Interviewer: The target is a histidine kinase from Vibrio: MMITNTTSTNTETNSAVRLVAALKVLGVTDDTPLHLRQLLISSILSVAKFNDDADLIDICEFSLARLQTELEDDVSESAGSPIH

The starting minibinder is: SKRLRILRAMLGTELKGMASLILNGDLETGFKVAIKDTEEAIKRDPENAKEYEEILKDTKEGLEAYKKGDEEKVRKFLERYKKFQKELLELEAQ

Predicted complex (target, then binder):
């Protein structure tokens, strides 16, 4: 009996590749503003949820959480910190 | 602002259509997702319900045109949102 690592294979990497590919088709570049990138990833997430694509949902939610942190940091630098 | 939220909703309809093409190979899922998300937006933000209802109506018309195979009407519907992207970027520059 062969023990396989299919559950530990590149599932997360495959989903990340799918997200990056979708963003490239939608025109995302390094110059894309953070709030537009947020909208793009949120749109992909909505379709992924409709499809019940758990791996893509997880990657999109992770990416949105990181992006939200970046957006809060930008606002804090220009409008003041939420934590003094 | 109110303007930014409405513009994001308008542009989101087009983006969900395009995401559906990439992920599913058709626009139907994207239109259905956009309808569902807009209905949820009305519940969360009833103060702007009139604006969201207009988006919802336009999106349902887009879905119906797609289901009838009216490719030209669908293309024209999706292209209407090019100006919304431009306006969104202009508001960002403020």
């Amino acid at each position: 009996m062969m023990i396989t690592n299919t559950t530990s294979t590149n599932t997360e990497t495959n989903s990340a590749v799918r997200l990056v590919a979708a963003l490239k088709v939608l025109g995302v570049t390094d110059d894309t503003p953070l709030h537009l990138r947020q909208l793009l990833i949120s749109s992909i997430l909505s379709v992924a949820k409709f499809n019940d694509d758990a791996d893509l949902i997880d990657i999109c939610e992770f990416s949105l959480a990181r992006l939200q942190t970046e957006l809060e940091d930008d606002v804090s630098e220009s409008a003041g910190s939420p934590i003094h | 602002s109110k303007r930014l939220r409405i513009l994001r909703a308008m542009l989101g309809t087009e983006l969900k259509g395009m995401a559906s093409l990439i992920l599913n190979g058709d626009l139907e899922t994207g239109f259905k997702v956009a309808i569902k998300d807009t209905e949820e937006a009305i519940k969360r933000d009833p103060e702007n319900a009139k604006e969201y209802e207009e988006i919802l109506k336009d999106t349902k018309e887009g879905l119906e045109a797609y289901k009838k195979g009216d490719e030209e009407k669908v293309r024209k519907f999706l292209e209407r949102y090019k100006k919304f992207q431009k306006e969104l970027l202009e508001l960002e520059a403020q």

Designer: Every structure and change in binding here is a computed prediction, not a measurement.

Interviewer: The first round is Asp37Glu, in binder helix 2, where the aspartate hydrogen-bonds to target Ser46. Is it predicted to strengthen or weaken binding?

Designer: Neither, so the starting design remains the parent. Glutamate keeps the hydrogen bond, and its extra length apparently adds little.

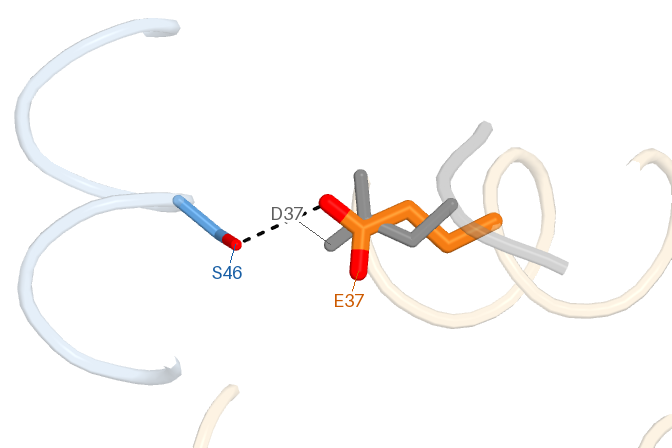
Asp37Glu beside target Ser46, with the old side chain gray, the new one orange and the target blue. Here and below, any dashes link polar atoms that lie close in one sampled model; the description keeps to bonds found in a majority of the models.

Interviewer: Ala19, in helix 1, rests against target Ile44. What would you expect Ala19Lys to do?

Designer: Greatly weaken predicted binding. The binder has no reliable placement, probably because a long, charged side chain cannot fit this hydrophobic spot.

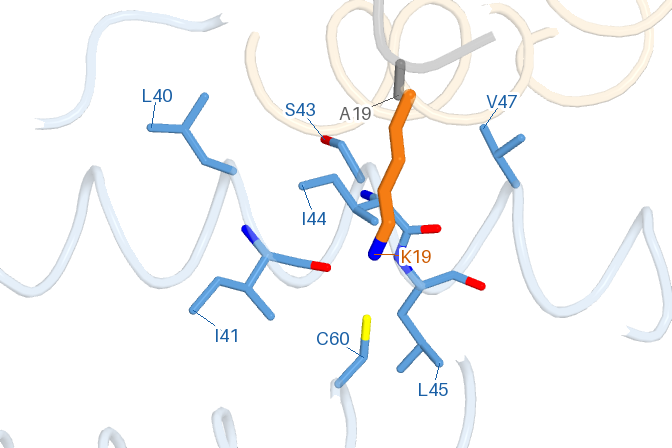
Ala19Lys laid onto the parent's pose, near target Leu40, Ile44 and Val47.

Interviewer: Leu15, in helix 1, meets target Leu39 and Leu40. Is Leu15Asn better, worse or a tie?

Designer: Worse, by prediction, and the binder's position becomes uncertain. A polar amide is probably a poor partner for two leucines.

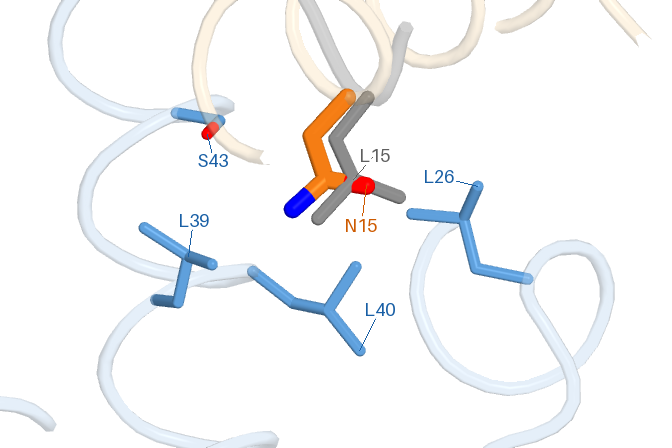
Leu15Asn near target Leu39 and Leu40.

Interviewer: Against those same leucines, is Leu15Tyr predicted to strengthen or weaken binding?

Designer: To strengthen it, making this the parent. Tyrosine keeps both contacts, and binder Leu89 gains one with target Leu36. The larger side chain may cover the leucine patch more fully.

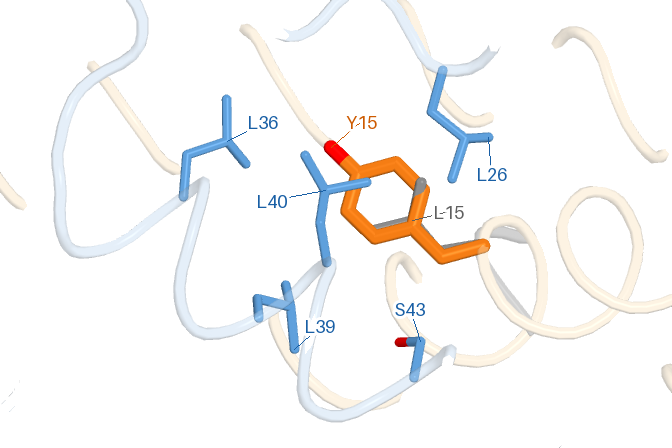
Leu15Tyr near target Leu36, Leu39 and Leu40.

Interviewer: Next door, Lys16 lies against target Ser43 and Ser46. What should Lys16Ala do?

Designer: It is expected to weaken binding. Alanine only grazes target Ser43 and Val47. Binder Lys32 picks up target Phe50, but that apparently cannot make up for the lost reach.

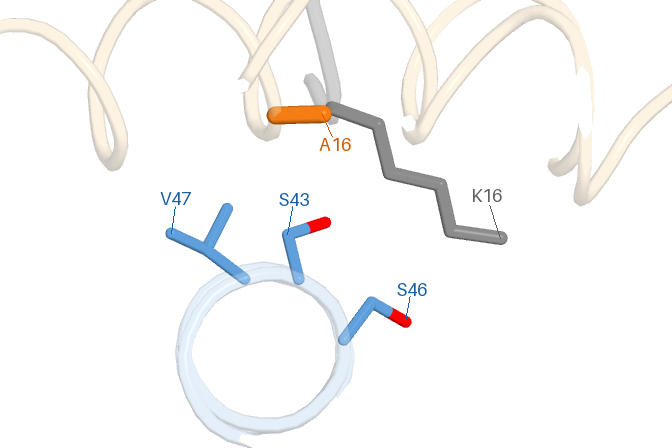
Lys16Ala near target Ser43, Ser46 and Val47.

Interviewer: Glu92, in helix 4, contacts target His35. Better, worse or a tie for Glu92Leu?

Designer: Better in the prediction, so it carries forward. Leucine still meets His35, perhaps giving the ring a better nonpolar surface, and binder Arg8 gains a hydrogen bond to target Gln38.

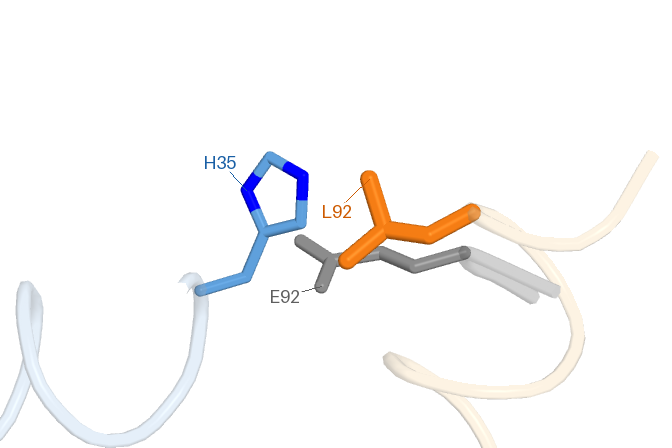
Glu92Leu beside target His35.

Interviewer: Arg8Tyr/Ile22Phe changes that arginine and, also in helix 1, an isoleucine touching target Ala22, Val25 and Leu26. Is predicted binding stronger or weaker?

Designer: About the same, so the parent stays. Tyr8 trades the hydrogen bond for contact with target Leu39, while Phe22 shifts to target Ala21, Ala22 and Val25. The mutations could each be neutral or could cancel out.

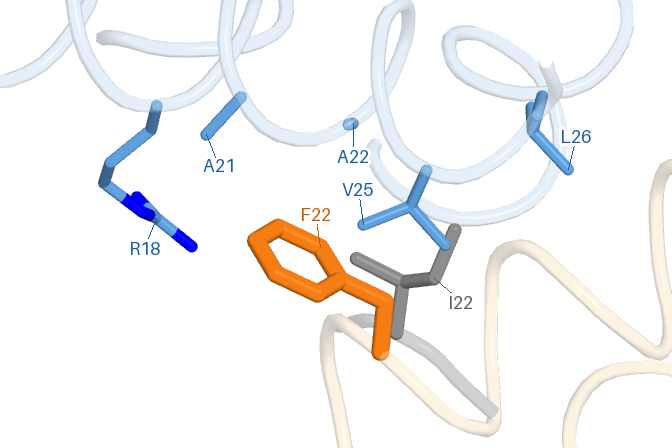
Ile22Phe near target Ala21, Ala22, Val25 and Leu26.

Interviewer: Leu11, in helix 1, leans on target Leu39. What do you expect from Leu11Trp?

Designer: Much weaker predicted binding. No dependable arrangement of the complex emerges, which suggests the indole is too bulky here.

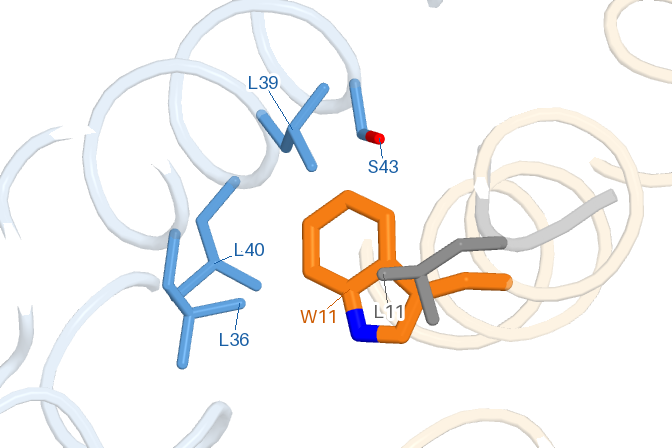
Leu11Trp near target Leu36, Leu39 and Leu40.

Interviewer: Ala19 faces target Ile44, and Leu89, in helix 4, touches target Pro33 and Leu36. How would you rate Ala19Asp/Leu89Arg?

Designer: Far worse, as modelled, with no convincing binding pose. Both mutations put charge against nonpolar surface. Ala19Lys makes position 19 a suspect, but the blame cannot be divided.

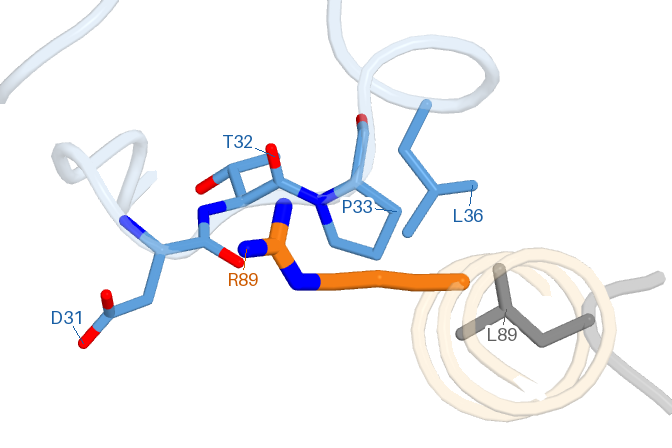
Leu89Arg laid onto the parent's pose, near target Pro33 and Leu36.

Interviewer: Tyr15 covers target Leu39 and Leu40, while Val33, in helix 2, meets target Ser46 and Phe50. Does Tyr15Phe/Val33Ile strengthen or weaken binding?

Designer: Predicted binding hardly changes, and neither is kept. Phe15 holds both leucines and Ile33 adds target Val47, while binder Asp37 loses its hydrogen bond to Ser46. Gains and losses may balance.

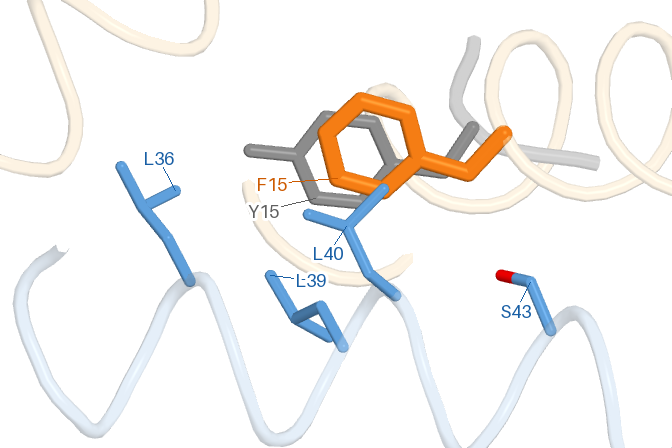
Tyr15Phe near target Leu36, Leu39 and Leu40.

Interviewer: Leu88, in helix 4, only brushes target Leu36. What would Leu88Phe do, if anything?

Designer: Probably nothing, the prediction says, so the parent stands. The ring settles against target His35 and Leu36, but added contact alone is apparently not enough.

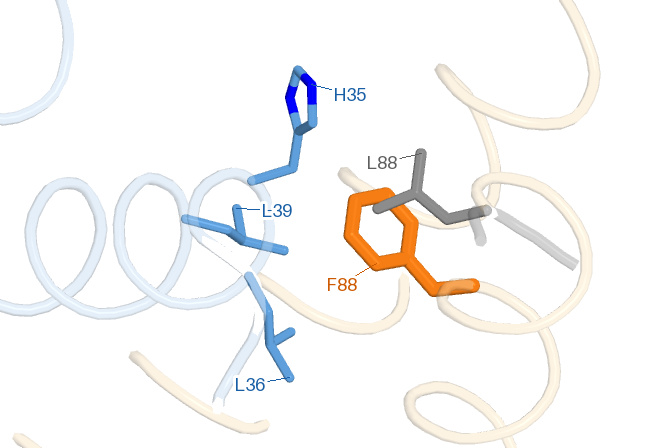
Leu88Phe near target His35, Leu36 and Leu39.

Interviewer: Gln85, on the same helix, sits against target Leu36. Is Gln85Lys better, worse or a tie?

Designer: Predicted to be better, and it becomes the parent. Lysine touches the same leucine, so the contacts do not explain the gain.

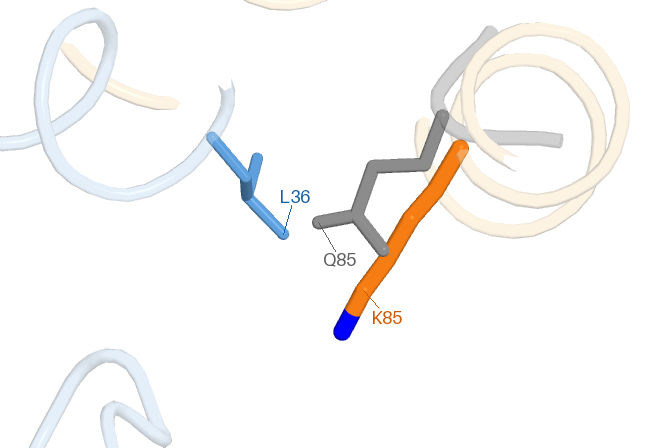
Gln85Lys beside target Leu36.

Interviewer: Binder Tyr15 now touches target Leu36, Leu39 and Leu40. Is Tyr15Phe alone predicted to strengthen or weaken binding?

Designer: To weaken it. Phenylalanine keeps all three leucines, so the hydroxyl seems to matter in a way the contacts don't reveal. The earlier tie included Val33Ile and had a different parent, and either could account for the difference.

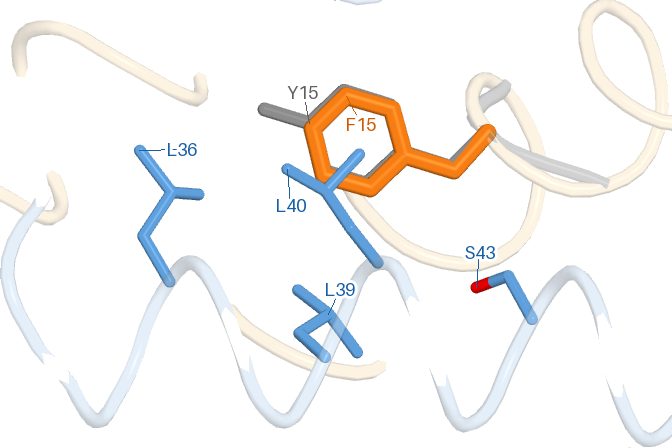
Tyr15Phe among target Leu36, Leu39, Leu40 and Ser43.

Interviewer: Back at binder Leu11, against target Leu39, what would you expect of Leu11Gln?

Designer: A large drop in predicted binding. Glutamine still reaches Leu39, but binder Leu89 loses target Pro33. Together with the tryptophan result, this suggests the site needs a nonpolar side chain of moderate size.

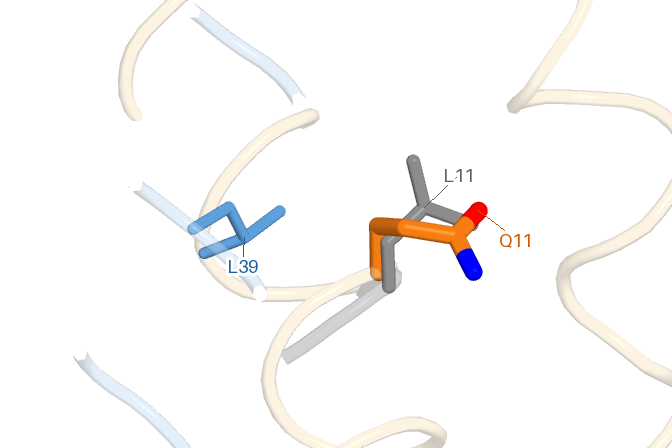
Leu11Gln beside target Leu39.

Interviewer: Met10, in helix 1, has no consistent target contact, and Leu88 just skims target Leu36. Better, worse or a tie for Met10Asp/Leu88Phe?

Designer: Better, as computed, and both carry forward. Asp10 has no stable partner on the target either, Phe88 meets target His35 and Leu36, and binder Leu89 regains Leu36. Leu88Phe tied on an earlier parent and Met10Asp is untested alone, so neither can take the credit.

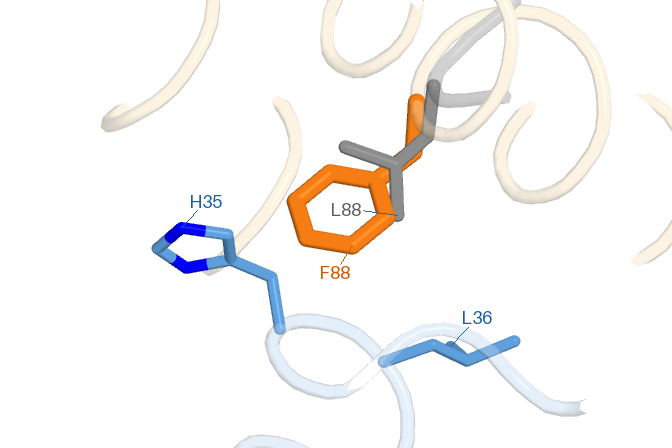
Leu88Phe beside target His35 and Leu36.

Interviewer: Binder Val33 contacts target Ser46 and Phe50. Is Val33Ser predicted to strengthen or weaken binding?

Designer: Neither, so valine stays. Serine keeps both contacts, and binder Lys36 comes against Phe50, possibly compensating for the smaller side chain.

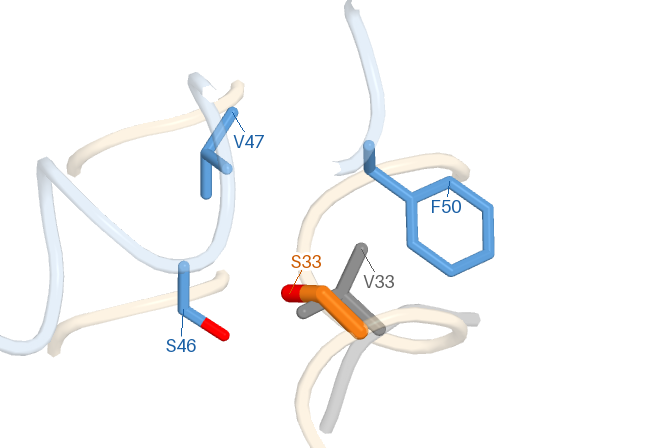
Val33Ser near target Ser46, Val47 and Phe50.

Interviewer: Which design is best overall?

Designer: The one carrying Met10Asp/Leu15Tyr/Gln85Lys/Leu88Phe/Glu92Leu. It is predicted to bind far better than the start, and its interface is modelled with confidence: SKRLRILRADLGTEYKGMASLILNGDLETGFKVAIKDTEEAIKRDPENAKEYEEILKDTKEGLEAYKKGDEEKVRKFLERYKKFKKEFLELLAQ

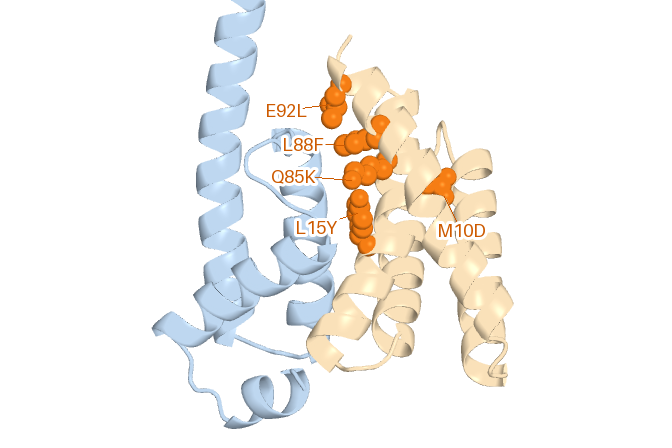
The final complex, with the target pale blue, the binder pale orange and side chains that differ from the start as orange spheres.

Interviewer: What does this target want from a binder?

Designer: The predictions favor a closely fitted, largely hydrophobic face on helix 1. That means leucine at 11 against target Leu39, tyrosine at 15 over target Leu36, Leu39 and Leu40, and a small alanine at 19 against target Ile44. At 16, the long lysine reaching target Ser43 and Ser46 does better than alanine. Binder Met18, Ile22 and Leu23 extend the nonpolar face, and Asn24 hydrogen-bonds to target Asn51, though none of these is tested alone.

On helix 4, they favor leucine at 92 against target His35 and lysine at 85 beside target Leu36, with Phe88 and Leu89 completing the cover from target Pro33 to Leu36. Helix 2, facing target Ser46 and Phe50, looks more tolerant, accepting serine at 33 or glutamate at 37 without gain.

They argue against charge at 19, a very bulky or polar residue at 11, and either a small polar residue or loss of the tyrosine hydroxyl at 15.